# Changing a nanobody against a nucleotidyltransferase family protein

The surface this binder covers is a stretch of beta strands bordered by helices and loops, where hydrophobic side chains lie among arginines and aspartates. It belongs to a nucleotidyltransferase family protein from Actinomycetota, and the sequence may represent just one domain.

Target: MSDCRAVRLAALLRAGGARFEVVGGTARHLAGDPRVPRDLDVAVRPDDVEALAVALGGVGAVLDPARARRLRVLRVDTAYGPLDVFVGAA

Starting nanobody: QVQLVESGGGLVQAGGSLRLSCAASGFTISNHAMAWYRQAPGKEREWVAAINHDGKYTRYADSVKGRFTISRDNAKNTVYLQMNSLKPEDTAVYYCNVAIVPPDGSIEDYWGQGTQVTVSA

Backbone model:
Amino acid sequence: MSDCRAVRLAALLRAGGARFEVVGGTARHLAGDPRVPRDLDVAVRPDDVEALAVALGGVGAVLDPARARRLRVLRVDTAYGPLDVFVGAA
Amino acid sequence: QVQLVESGGGLVQAGGSLRLSCAASGFTISNHAMAWYRQAPGKEREWVAAINHDGKYTRYADSVKGRFTISRDNAKNTVYLQMNSLKPEDTAVYYCNVAIVPPDGSIEDYWGQGTQVTVSA
Repeated sequence: MSDCRAVRLAALLRAGGARFEVVGGTARHLAGDPRVPRDLDVAVRPDDVEALAVALGGVGAVLDPARARRLRVLRVDTAYGPLDVFVGAA
Repeated sequence: QVQLVESGGGLVQAGGSLRLSCAASGFTISNHAMAWYRQAPGKEREWVAAINHDGKYTRYADSVKGRFTISRDNAKNTVYLQMNSLKPEDTAVYYCNVAIVPPDGSIEDYWGQGTQVTVSA
């Protein structure tokens, strides 16, 4: 597991079945930027929000898929750090 | 005592510009993604734009892409929406929003009072 907590959280969520695009600072870091991101930013399709919610359960966080789709932009706090979720158009 | 206060709305002719501000108090926006929404009379509130905590990732509704720009100034605890090339269909009350889901699954969902934007033909 990477020493960067944002990269670690992304890996845990993907192992839990979530489908998303890493964006923002973590995406730049994965592309070689040495600055360590503070938070994980993900873009997720509306159809993939349930899988994200299930994966979040595996890291001790709760996300209601209907609420996430309605709000479209929200922060989810997890034991592995904060997650900013950007829900796309259907 | 979390509060979001929108300002900068008004009446403008089509093709004009406005800049909206959302001043936050009771919390520090630097840790949060923020969004703008709008609601036209008789319609559901719709998402307009979003910005991540450090301002380097932004998203826009297709209807405003290329015309609107969301930005933030974390030192001033404020989010902005620059609206250019305004059209009558942009007429709405504009709201800013922050939403947080703590680990227990409860929701902290905050909205401002809104600011009216009216675009005349």

Nothing here is measured in a lab: every structure and outcome is a computed prediction. Numbering runs sequentially along each chain and follows no antibody scheme. Residues are the binder's unless labelled as the target's. Each variant is compared with the baseline, the best design so far.

## A33Y

In CDR1, A33 rests against target D84 and F86. The short version for A33Y: likely much worse binding. No reliable pose emerges, perhaps because a tyrosine ring cannot fit where a methyl group sits. Alanine stays.

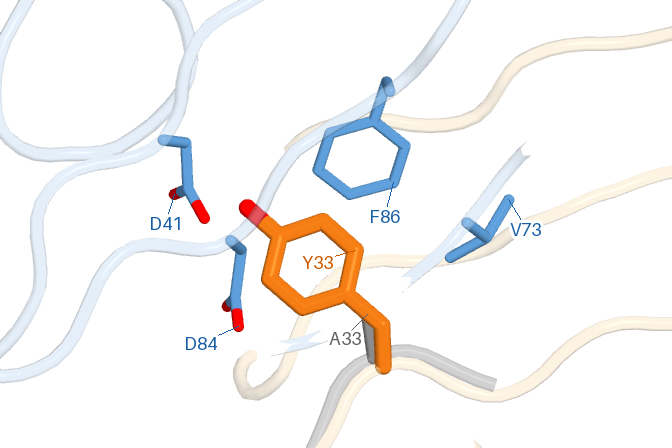
A33Y overlaid on the baseline pose near target V73, D84 and F86, with the old side chain gray, the new one orange and target residues blue. These views use one predicted model apiece and draw its polar contacts as dashes; a bond that most other predictions lack is treated as absent in the text.

## Y57D

The CDR2 residue Y57 lies against target V23 and F86. In a word, the prediction for Y57D is worse. The variant has no dependable pose, but a short, charged side chain is plausibly a poor substitute for a ring on this hydrophobic patch. Tyrosine stays.

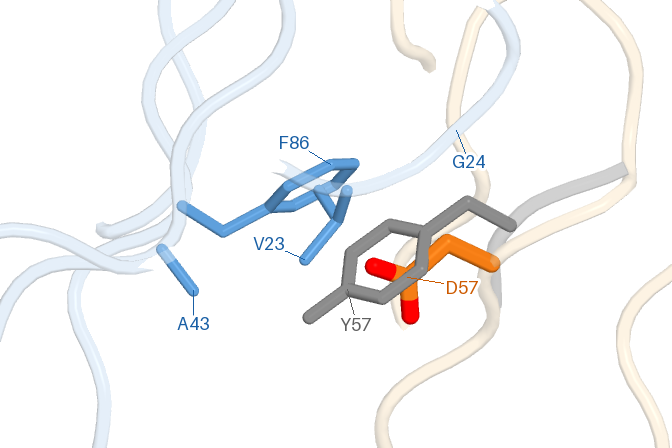
Y57D beside target V23, G24, A43 and F86.

## P103H

P103, in CDR3, contacts target D77. P103H is predicted to be binding-neutral. Histidine only grazes target G60, D77, T78 and A79, so its larger ring seems to find little to hold. The baseline is unchanged.

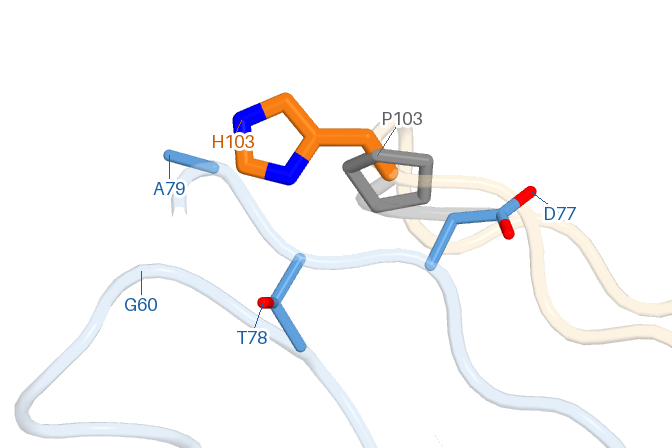
P103H beside target G60, D77, T78 and A79.

## A50M, H53L, Y57F and P102D

In CDR2, A50 contacts target V73 and F86, H53 touches target D39 and hydrogen-bonds to target D84, and Y57 covers target V23 and F86. P102, in CDR3, brushes target D77.

This set on the target: a probable large impairment. No credible pose is found. Methionine may crowd the interface, and leucine cannot make histidine's side-chain hydrogen bonds, but no single change can be blamed. All four are dropped.

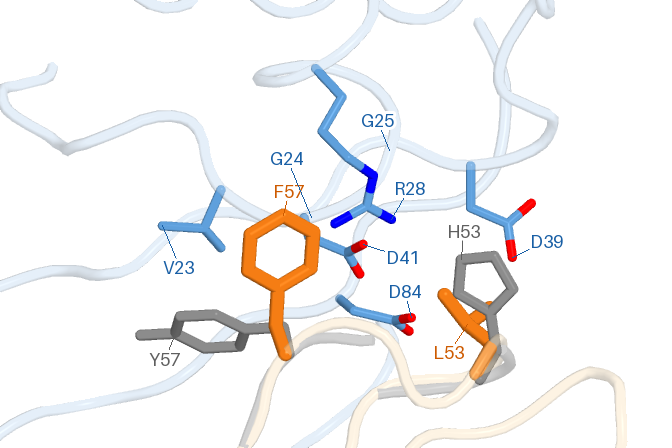
Y57F and H53L overlaid on the baseline pose near target V23, D39, D41 and D84.

## N31E

N31, in CDR1, hydrogen-bonds through its backbone to target R75. As for N31E, the binder is predicted to bind about as well as before. Glutamate keeps that bond and adds a salt bridge to the same arginine. Such pairs can yield little, since both charges give up favorable contact with water. Asparagine stays.

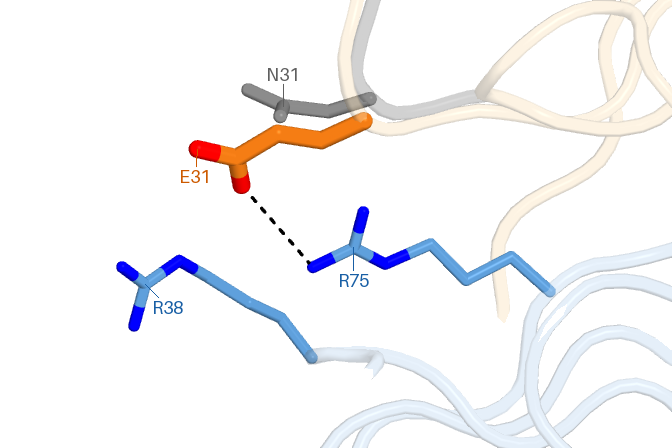
N31E beside target R38 and R75.

## I107T

I107, in CDR3, leans on R67 in a target helix. With I107T in place, the binder is predicted to outbind the baseline by a wide margin.

Threonine still touches target R67. Elsewhere, framework Y37 and W111 gain packing on target L71, and I100 on target R75, while N52 loses packing on target D41 and H53 its hydrogen bond to target D84. The binder may settle differently, though the contact at 107 does not itself explain the gain. This variant becomes the baseline.

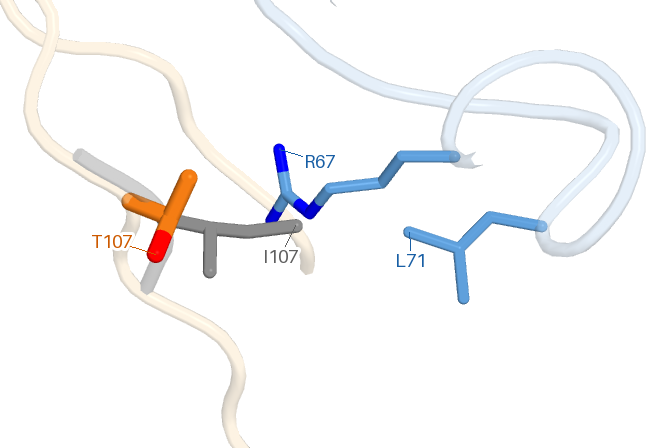
I107T beside target R67 and L71.

## N31I

In this baseline, N31 hydrogen-bonds to target R38 as well as making its backbone bond to target R75. The short version for N31I: likely no change. Isoleucine loses the first bond, keeps the second and lies along target R75. Three quite different residues now perform alike, suggesting that the backbone matters most here. The change is not kept.

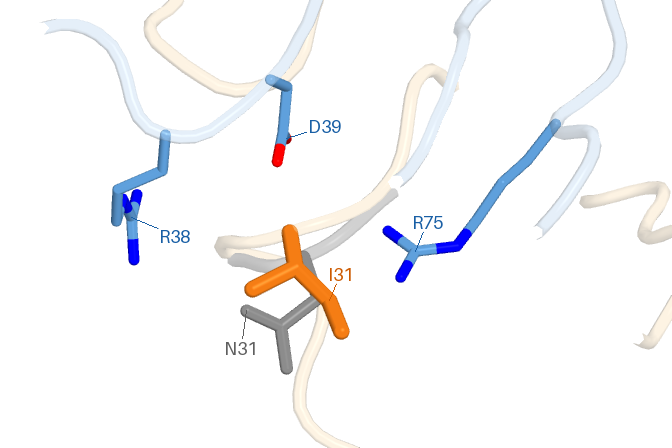
N31I beside target R38, D39 and R75.

## A33P

A33 still sits against target D84 and F86. Summed up in a word, the prediction for A33P is better. Proline keeps both contacts and adds target V73 and R75, although I100 loses its packing on that arginine. The compact ring probably fills space that tyrosine would overfill, and may also stiffen CDR1. P33 joins the baseline.

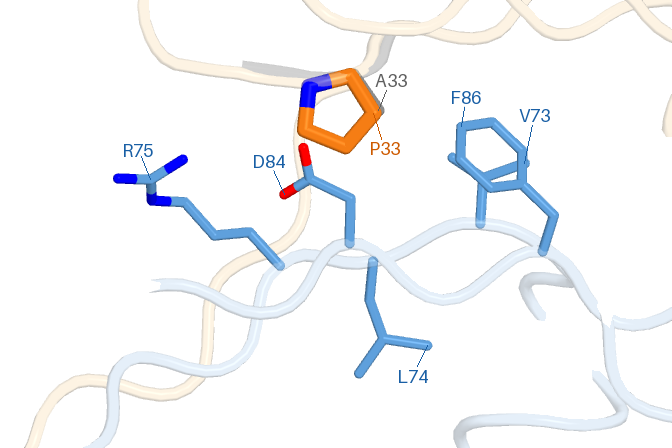
A33P beside target V73, R75, D84 and F86.

## K56R

K56, in CDR2, touches target R28 and lies near the like charge of target R35. K56R comes out as binding-neutral in the prediction. Arginine also touches target R28 and sits near both positive charges, so any repulsion presumably persists. Lysine stays.

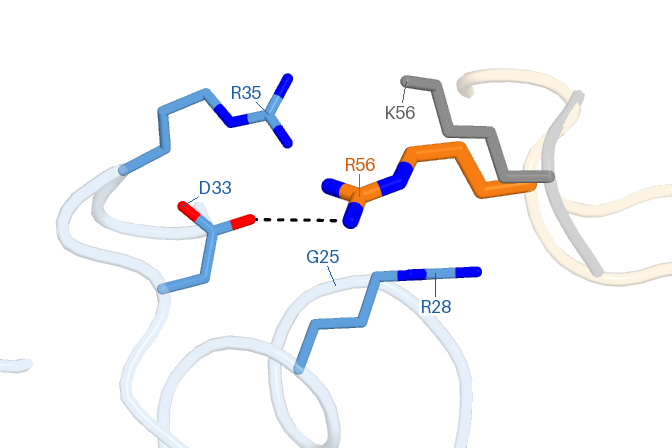
K56R beside target R28 and R35.

## N31D, P33I, I100L and D109Y

N31 bonds to target R38 and R75, and P33 nestles among target V73, R75, D84 and F86. In CDR3, I100 makes a backbone hydrogen bond to target R67, and D109 a salt bridge to it.

These four on the target: a probable severe impairment. The variant finds no convincing pose. Crowding at 33 and removal of the salt bridge are possible causes that cannot be separated here. None is kept.

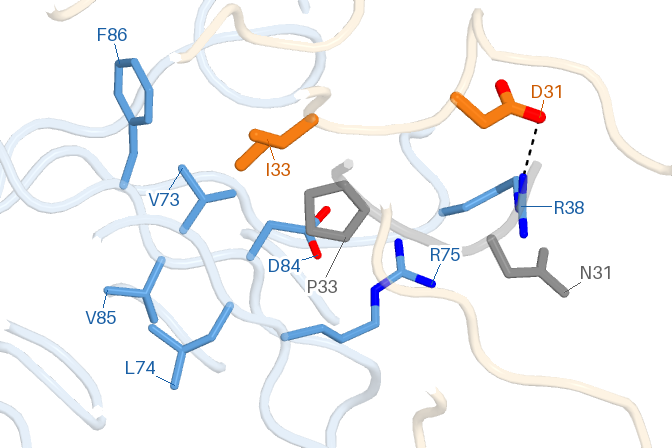
P33I and N31D near target R38, V73, R75, D84 and F86.

## Y57E

Y57 still covers target V23 and F86. As for Y57E, the binder ends up with weaker predicted binding.

Glutamate reaches both residues and hydrogen-bonds to the backbone of target G24. Despite some gains elsewhere, P33 loses target F86, A35 loses target V73, and the D109 salt bridge breaks. Both acids tried here fare worse, suggesting that this patch prefers a broad, uncharged ring. Tyrosine stays.

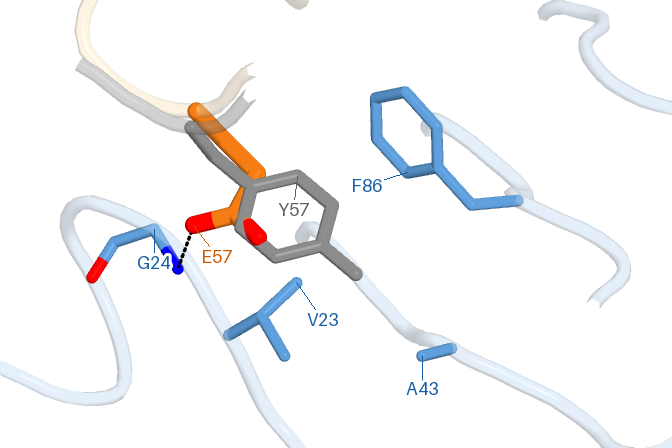
Y57E beside target V23, G24 and F86.

## A99V

A99, in CDR3, touches target L74 and pairs backbone to backbone with target R75. With A99V in place, the binder is predicted to match the baseline.

Valine preserves both interactions and reaches target L71, while CDR3 makes new contacts nearby. However, Y37 loses its packing on target L71 and the D109 salt bridge disappears, so gains and losses may cancel. Alanine stays.

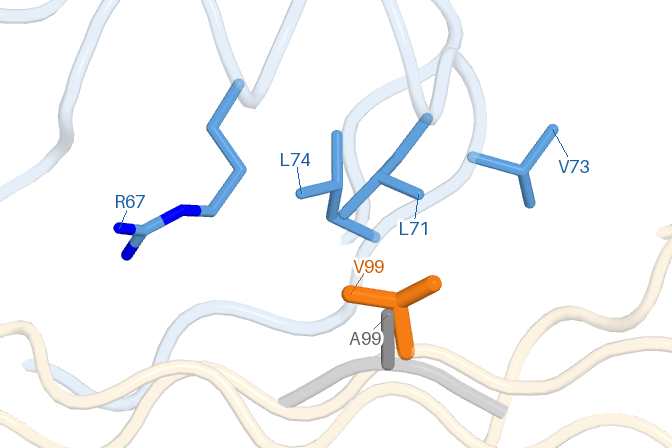
A99V beside target R67, L71, V73 and L74.

## H32Y

H32, in CDR1, rests on target R75. The short version for H32Y: likely better binding. Tyrosine holds the same contact, and I100 regains its packing on that arginine, while A35 loses target V73. A larger, electron-rich ring may suit arginine's flat, positively charged end. Y32 is carried forward.

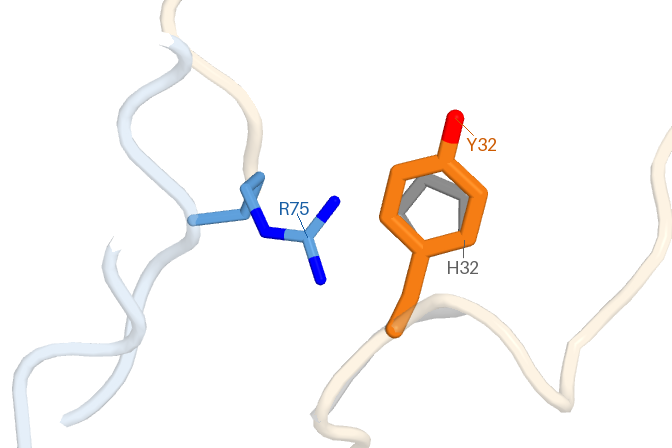
H32Y beside target R75.

## K56R with Y32 present

K56 remains against target R28 and close to target R35. In a word, the prediction for K56R is again neutral. Arginine reproduces lysine's contacts and its charge, which probably explains the tie. The baseline stands.

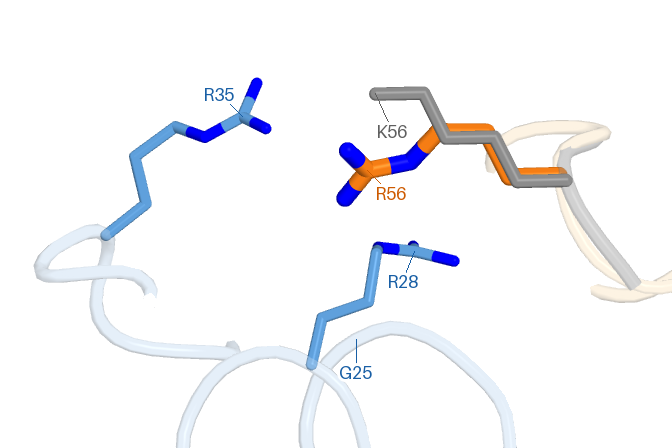
K56R beside target G25, R28 and R35.

## P33D, I51L, Y57K and D109A

P33 contacts target V73, R75, D84 and F86, while I51 in CDR2 grazes target F86. Y57 covers target V23 and F86, and D109 pairs with target R67.

Together, these changes are a large predicted loss for binding. The pose shifts: D33 now forms a salt bridge with target R28, L51 and K57 have no consistent contact, and A109 only skims target A31. Placing two charges against a largely hydrophobic patch may displace the binder, though no change is tested alone. All are discarded.

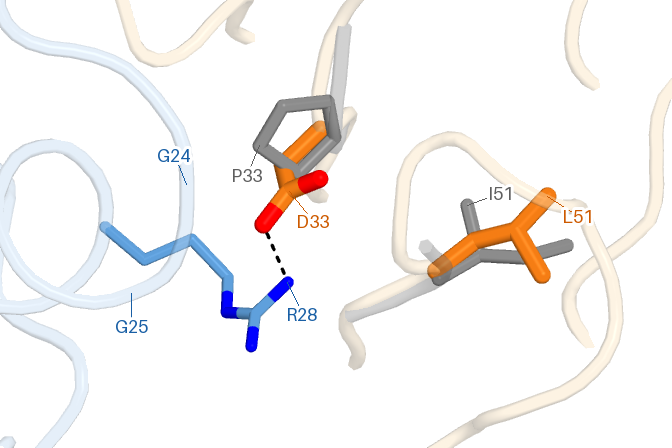
P33D and I51L near target G24, G25 and R28, with the two binders superimposed.

## P33L

P33 sits among target V73, R75, D84 and F86. P33L on the target: a probable major impairment. Leucine reaches target L74 and keeps three of those neighbors, but loses target F86; framework W47 gains target V73. As with tyrosine, the likely trouble is excess bulk, and proline's rigidity is lost too. Proline stays.

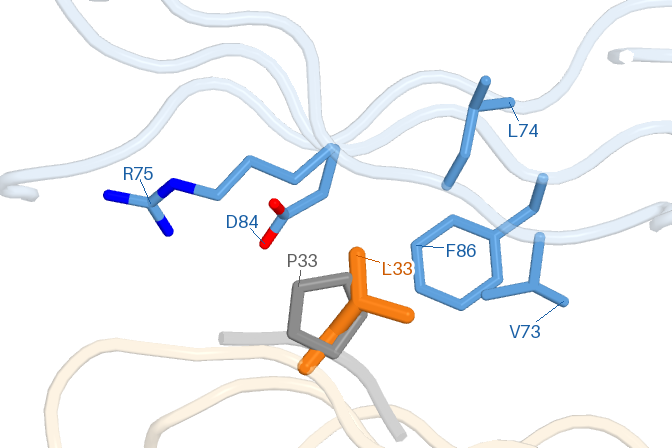
P33L beside target V73, L74, R75, D84 and F86.

## A35G, P102L, P103V and T107L

A35 in CDR1 lightly touches target V73. In CDR3, P102 grazes target D77, P103 rests on it, and T107 contacts target R67. As for these four changes, the binder ends up with stronger predicted binding.

G35, L102 and L107 keep much the same contacts, and V103 adds target T78. A99 loses target L74, and E108 its backbone bond to target R67. Removing two prolines may let CDR3 fit more comfortably, but the credit belongs to the set, which becomes the baseline.

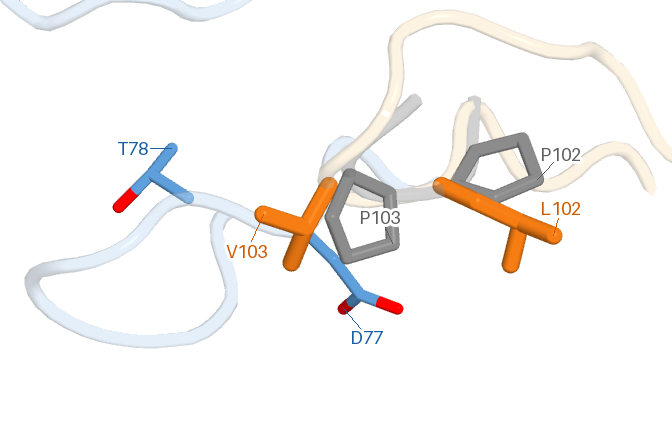
P103V and P102L beside target D77 and T78.

## The resulting design

That variant is the best overall, with a confidently modelled interface and far better predicted binding than the start. It carries H32Y, A33P, A35G, P102L, P103V and I107L, the last reached by way of threonine.

Final nanobody: QVQLVESGGGLVQAGGSLRLSCAASGFTISNYPMGWYRQAPGKEREWVAAINHDGKYTRYADSVKGRFTISRDNAKNTVYLQMNSLKPEDTAVYYCNVAIVLVDGSLEDYWGQGTQVTVSA

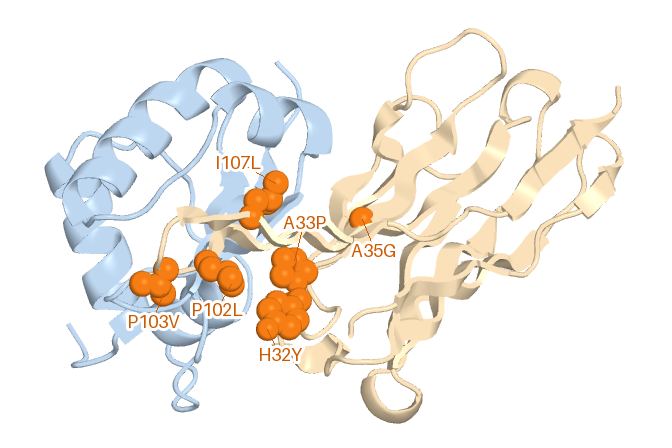
The whole final complex, with the target pale blue, the binder pale orange and side chains that differ from the start as orange spheres.

## What this target wants

The predictions favor a compact residue at 33, preferably proline, against target V73, R75, D84 and F86. They favor tyrosine at 32 on target R75, and tyrosine at 57 over target V23 and F86.

Backbone bonds from 31, 99 and 101 hold target R75 and D77, and the side chains at 31 and 99 tolerate some variation. Framework Y37, W47 and W111 cover target L71 and R72, while N52, H53 and D54 supply polar partners for target D41, D39 and R28, respectively. At 107, against target R67, threonine is favored over isoleucine; leucine is supported only in combination.

The predictions argue against bulk at 33 and acids at 57, and show no benefit from glutamate at 31 or arginine at 56. An added salt bridge or hydrogen bond does not by itself mean better predicted binding on this surface.